Designing a nanobody against DNA-directed RNA polymerase subunit M

The target was DNA-directed RNA polymerase subunit M from Eubacteriales.

Target sequence: MMKVFICPECGSITTVSRRKEIYCHKCGGTRMIPSRLTFSQYSEMDEQQRKDYSESWLYIRNKTRN

Starting nanobody, numbered sequentially along the chain: QVQLVESGGGLVQPGGSLRLSCAASGFTIRNYIMSWVRQAPGEGFEWVSSIFPSGLTFDGDSAKGRFTTSRDDAKNTLYLQMSNLQPEDTGVYYCATDSYSKRNWDFDSWGQGTQVTVSS

Predicted starting complex, target first:
């Protein structure tokens, strides 16, 4: 079962098949966390939709932090 | 002139459902980040959800899996469909235009709010 993870620092998205700790290659080691996307949802997105998701996700995360 | 008017609140039983509306005038909601925020008696504001111009929605922890945010561009109206309501959901629900500020919950415009009361 594929899962969709996102880097909370840069918004990079990675898909993985098993639960494990994953680190962002772009950010040099930032631990990635689960996104809100299912693999099916992610797979149906084009490149622009994925970029929009990353930007919106980061905006909301920054809005919700102290 | 920008206005946001919430409606649809009321008294419901635990487990019940309610749909809130937020009628906007003076701007086109499709072009803005729109948010639902609530305040329980004696507490601060809690973010409920946001919808982006793209149509993407994001939910706060308390709303996750139970509430659905949508909009009707033709009616310039934002909606919050709430299901499986619990007493902890009691409060005044506001719609707001979200600013691009990084400060937490610094909204440009707010409505007057609509009361939701969940009681057995």
């Amino acid at each position: 079962m594929m899962k969709v993870f996102i880097c909370p620092e840069c918004g990079s998205i990675t898909t993985v098949s098993r639960r494990k700790e994953i680190y962002c290659h772009k950010c040099g080691g930032t631990r990635m966390i689960p996104s809100r996307l299912t693999f099916s949802q992610y797979s149906e997105m084009d490149e622009q939709q994925r970029k929009d998701y990353s930007e919106s996700w980061l905006y909301i995360r920054n809005k919700t932090r102290n | 002139q920008v206005q946001l008017v919430e409606s649809g609140g009321g008294l419901v039983q635990p487990g019940g459902s309610l749909r809130l509306s937020c009628a906007a005038s003076g701007f086109t909601i499709r072009n803005y980040i729109m948010s639902w925020v609530r305040q329980a008696p004696g507490e601060g504001f809690e973010w409920v959800s946001s919808i982006f111009p793209s149509g993407l929605t994001f939910d706060g922890d308390s709303a996750k899996g139970r509430f659905t945010t949508s909009r009707d561009d033709a009616k310039n109206t934002l909606y919050l469909q709430m299901s499986n309501l619990q007493p902890e959901d009691t409060g005044v629900y506001y719609c707001a235009t979200d600013s691009y500020s990084k400060r937490n919950w610094d909204f440009d415009s707010w409505g007057q709010g609509t009361q939701v009361t969940v009681s057995s």

All structures and binding changes here were predicted by computer, not measured.

1. Let's talk about Y32N, in the binder's CDR1. It was predicted to help binding, and the variant became the working design. The starting nanobody could not be placed reliably on the target, and the smaller, polar N32 made no lasting contact, so the contacts did not explain the gain.

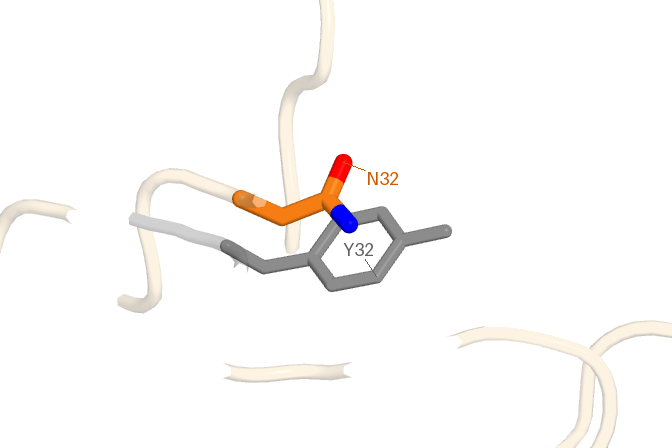
Y32N, with no target residue near enough to draw; close-ups show old side chains in gray, new ones in orange and target residues in blue. Only one of the repeated predictions is pictured each time, with dashes for its possible hydrogen bonds; the description keeps to bonds found in a majority of the models.

2. The D106R change in CDR3 hurt predicted binding and was dropped. D106 had grazed the target's K63, whereas the arginine variant had no dependable pose. Turning a negative charge positive beside a lysine may have introduced repulsion.

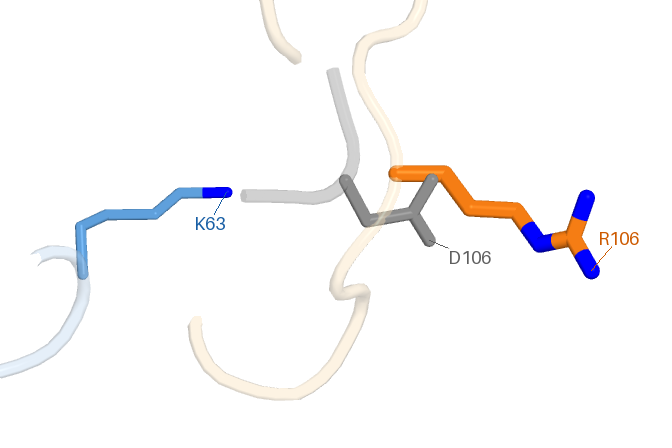
D106R laid onto the earlier design's pose, with target K63.

3. S101N, also in CDR3, made modelled binding about the same and was not kept. Serine had only brushed the target's Y59, and asparagine found no steady partner, so little was at stake in this pose.

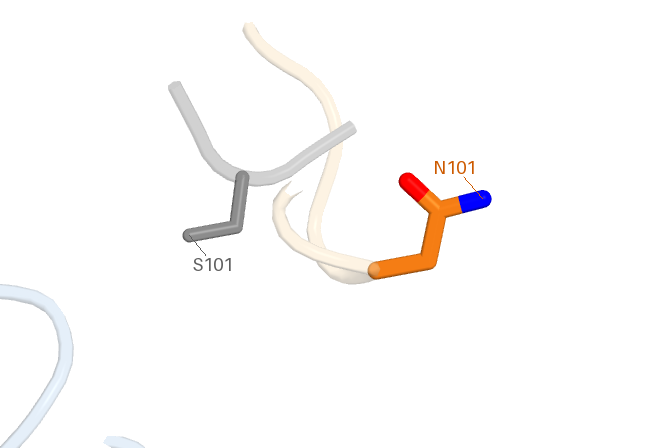
S101N, with the old binder laid onto the new pose and no target residue near enough to draw.

4. The F107W variant gained a great deal of predicted affinity and became the working design. In CDR3, F107 had lacked a stable contact, but W107 lay against the target's K63 and T64. The larger ring probably reached surface that phenylalanine missed. Binder S50 also met target I60, and the backbones of binder S101 and R103 hydrogen-bonded to target Y59 and K63, respectively. Binder S54 and F58 lost their contacts with target D52 and R36.

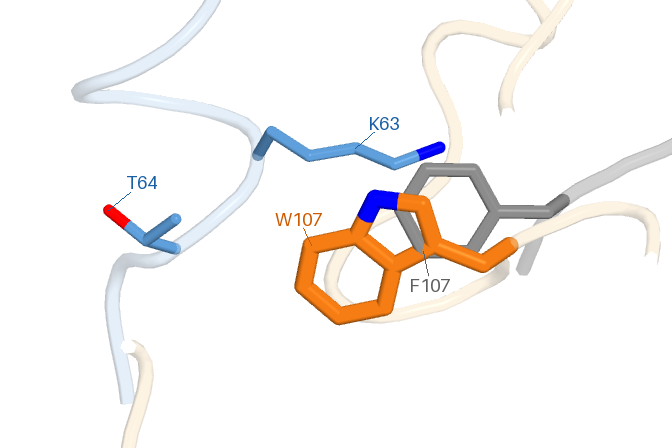
F107W with target K63 and T64.

5. Let's talk about S99R, S101N, K102S and N104P, all in CDR3. Together they helped predicted binding and were carried forward. Position 99 stayed free of steady contacts. N101 bonded to target K63 through its backbone, giving up serine's bond to target Y59. K102 had bonded to and rested on Y59, while S102 only skimmed the target. P104 leaned on target R65, replacing asparagine's hydrogen bonds to the target backbone.

Elsewhere, binder W107 gained a hydrogen bond to Y59, and binder S54 and F58 recovered their partners, while contacts from binder S50, Y100 and W105 were lost. Proline may have stiffened the loop, but no single swap could be credited.

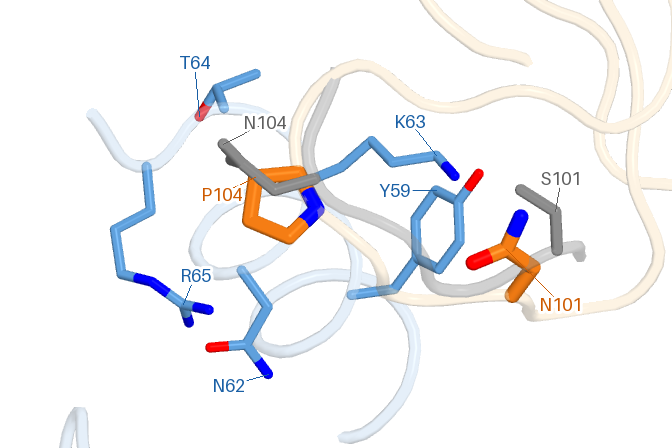
N104P and S101N with target Y59, N62, K63, T64 and R65.

6. The combined S50N, F52Y, S54N and L56I change in CDR2 hurt predicted binding badly and was discarded. S50 had sat at the edge of target I60, F52 against target S56, Y59 and I60, S54 against target D52, and L56 against target D52 and Y53. The variant could not be placed with confidence. Added bulk or altered branching may have spoiled the fit along this helix.

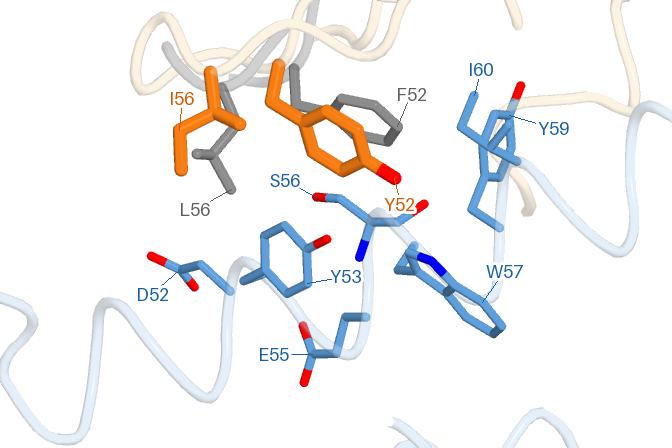
F52Y and L56I laid onto the earlier design's pose, with target residues including D52, Y53, S56, Y59 and I60.

7. N32Y, N101S, S102K and W107F, all returns to starting residues, made modelled binding much weaker and were not kept. Position 32 still had no steady contact, S101 lost the backbone bond to target K63, and K102 merely grazed that lysine. F107 still lay against K63 but, lacking tryptophan's ring NH, could not hydrogen-bond to target Y59. The loss agreed with steps 1 and 4, though it could not be assigned to one swap.

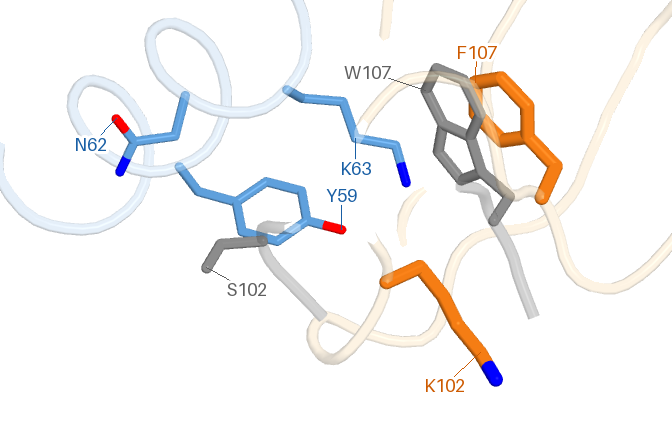
W107F and S102K with target Y59, N62 and K63.

8. The S50D, D98E, S102N and D106P variant lost much of its predicted affinity and was set aside. It had no reliable pose. In the working design, CDR3's D98 formed a salt bridge with target K63 and both touched and hydrogen-bonded to target Y59. The backbone of D106 also bonded to K63, while S50 and S102 made only light contact. A longer acid, a constraining proline or a charge near the target's hydrophobic I60 could each have interfered.

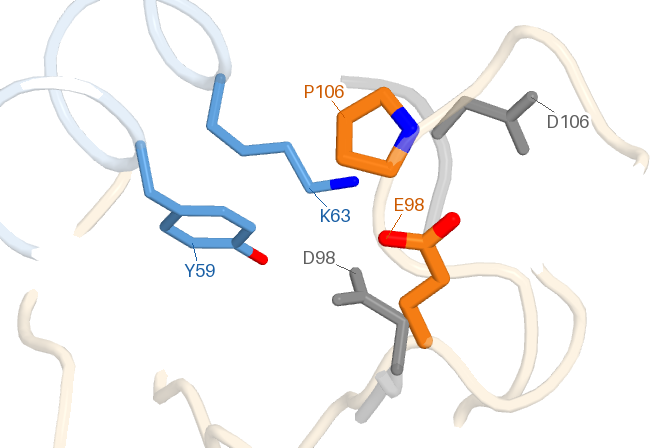
D98E and D106P laid onto the earlier design's pose, with target Y59 and K63.

9. Let's talk about R103E, in CDR3. It was predicted to hurt binding greatly and was rejected. R103 had bonded to target K63 through its backbone, whereas E103 held no steady contact. The pose shifted, and binder W107 lost its bond to target Y59. The charge reversal may have reshaped the loop, since a backbone bond alone would not require arginine.

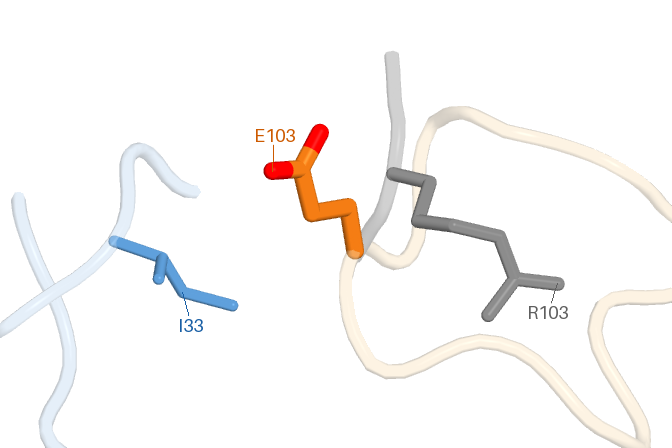
R103E, with the old binder laid onto the new pose and target I33 drawn.

10. The S50N change alone hurt modelled binding severely and was dropped. Serine had made only slight contact with target I60, yet asparagine left the pose uncertain. This position probably had little room for a larger polar group, which also fitted the result with aspartate in step 8. S50N could have accounted for step 6 by itself, leaving the other swaps there unresolved.

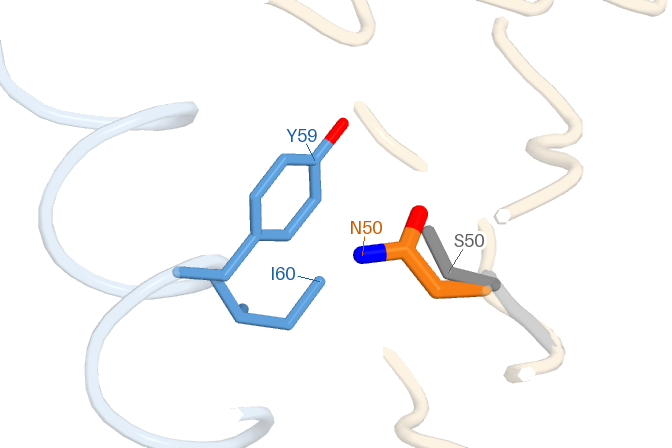
S50N laid onto the earlier design's pose, with target Y59 and I60.

11. L56M, in CDR2, made predicted binding essentially no different, so leucine stayed. Methionine preserved the contacts with target D52 and Y53 and also reached target Q49. Either hydrophobic side chain seemed able to cover this patch, and the extra reach brought no clear benefit.

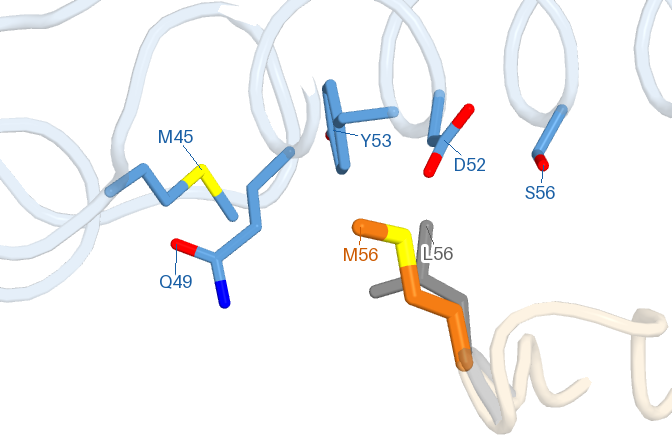
L56M with target M45, Q49, D52, Y53 and S56.

12. The S54G, L56M, D98S and S102N variant lost a large share of its predicted affinity and was discarded. It docked differently. G54 left target D52 for a backbone bond to target Q41, M56 moved to target R36, and the backbone of N102 bonded to target S56. S98 kept none of aspartate's contacts with target Y59 and K63. Since L56M alone had been neutral, suspicion fell on the other swaps, especially the removal of the acid.

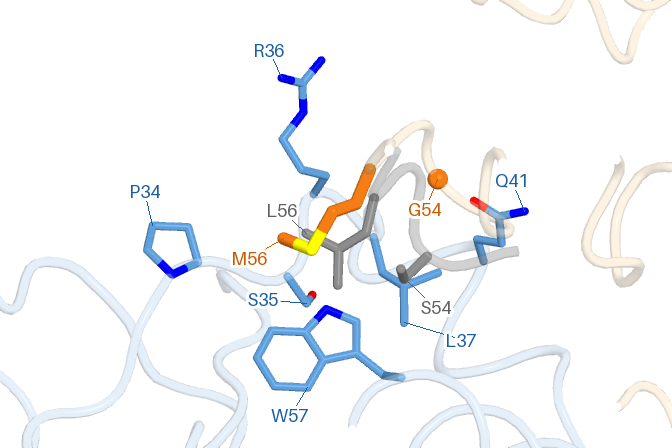
L56M and S54G, with the old binder laid onto the new pose and target residues including R36, Q41 and W57.

13. Let's talk about N32Y, F58L, S102T and R103G. Together they hurt predicted binding and were not adopted. In CDR2, F58 had spanned target R36, Y53, S56, W57 and I60, but the smaller leucine lost R36 and W57. Y32 made no stable contact, T102 gained hydrogen bonds to target K63, and G103 kept the backbone bond to it. Binder W47 reached R36, but binder S54 and L56 left target D52, and binder D98 shifted its packing from target Y59 to K63. Reduced coverage by CDR2 was a plausible cause, as was undoing step 1.

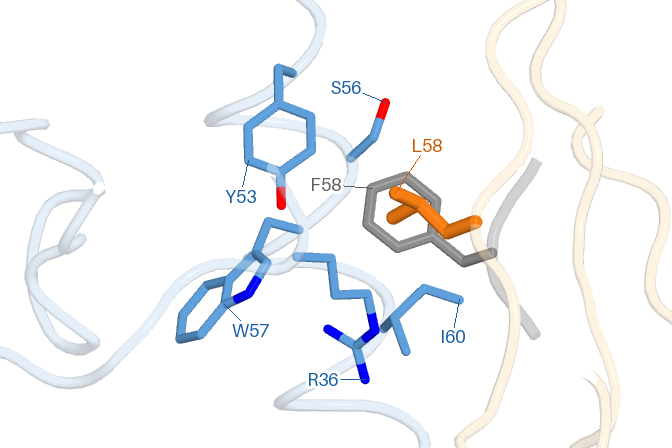
F58L with target R36, Y53, S56, W57 and I60.

14. The D98T change hurt computed binding sharply and was rejected. Aspartate had engaged both Y59 and K63 of the target, while the threonine variant had no trustworthy pose. Threonine is uncharged and branched, so it could not supply the salt bridge and may have fitted poorly beside the tyrosine.

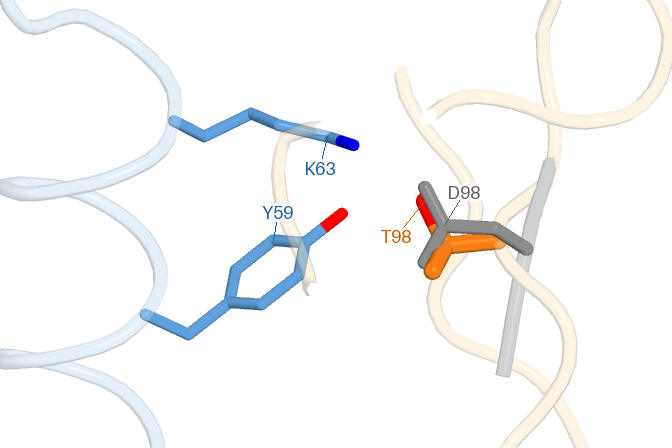
D98T laid onto the earlier design's pose, with target Y59 and K63.

15. F52K, L56I, D98E and S102A made predicted binding far weaker and were dropped. No convincing pose remained. The swaps put a charge where F52 had covered target Y59 and I60, changed the branching beside target Y53, lengthened the acid paired with target K63 and removed a lightly engaged hydroxyl. As in step 8, keeping a negative charge at 98 was not enough, although glutamate was never tested alone.

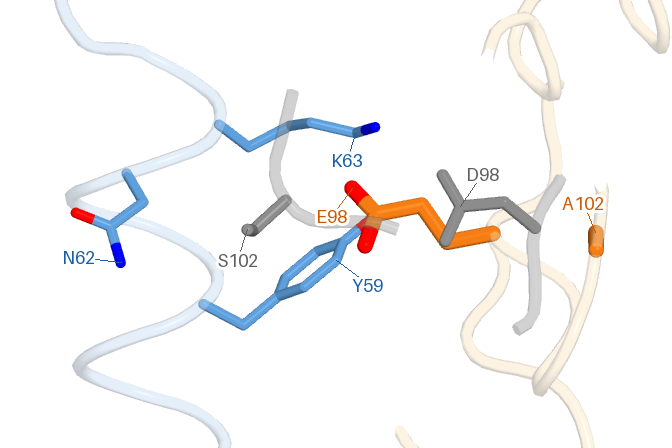
D98E and S102A laid onto the earlier design's pose, with target Y59, N62 and K63.

16. The F58V variant lost much of its modelled affinity and was not kept. Of the broad target patch under phenylalanine, valine only brushed S56. Binder S54 and L56 again left target D52, and a new salt bridge from binder D61 to target R36 did not compensate. Together with step 13, this suggested that position 58 needed a large ring.

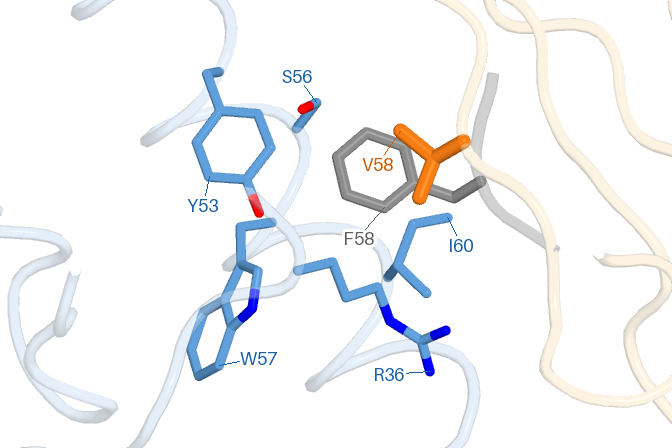
F58V with target R36, Y53, S56, W57 and I60.

The best design overall came from step 5 and carried Y32N, S99R, S101N, K102S, N104P and F107W. It was predicted to bind far better than the start, with moderate confidence in the interface.

Final sequence: QVQLVESGGGLVQPGGSLRLSCAASGFTIRNNIMSWVRQAPGEGFEWVSSIFPSGLTFDGDSAKGRFTTSRDDAKNTLYLQMSNLQPEDTGVYYCATDRYNSRPWDWDSWGQGTQVTVSS

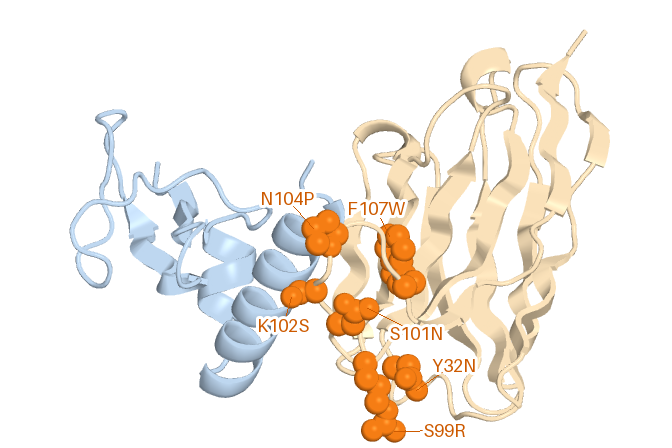
The final complex, with the target in pale blue, the binder in pale orange and side chains that differ from the start as orange spheres.

The predictions favored a binder that covered the target's helical stretch from D52 to T64 with large hydrophobic side chains. Binder F58 lay across target Y53, W57 and I60 and reached R36, with binder F52, I33 and framework W47 extending the cover. Leucine or methionine served at binder position 56.

Around target Y59 and K63, the predictions favored aspartate at binder position 98, tryptophan at 107 and a CDR3 backbone able to hydrogen-bond to the lysine. Binder P104 and W105 continued the interface to target R65. Small serine at binder position 50 and asparagine at 32 were also preferred, despite little or no direct contact. The swaps to avoid were those that shrank F58, removed the charge of D98, enlarged S50 or reversed the charge of R103 or D106.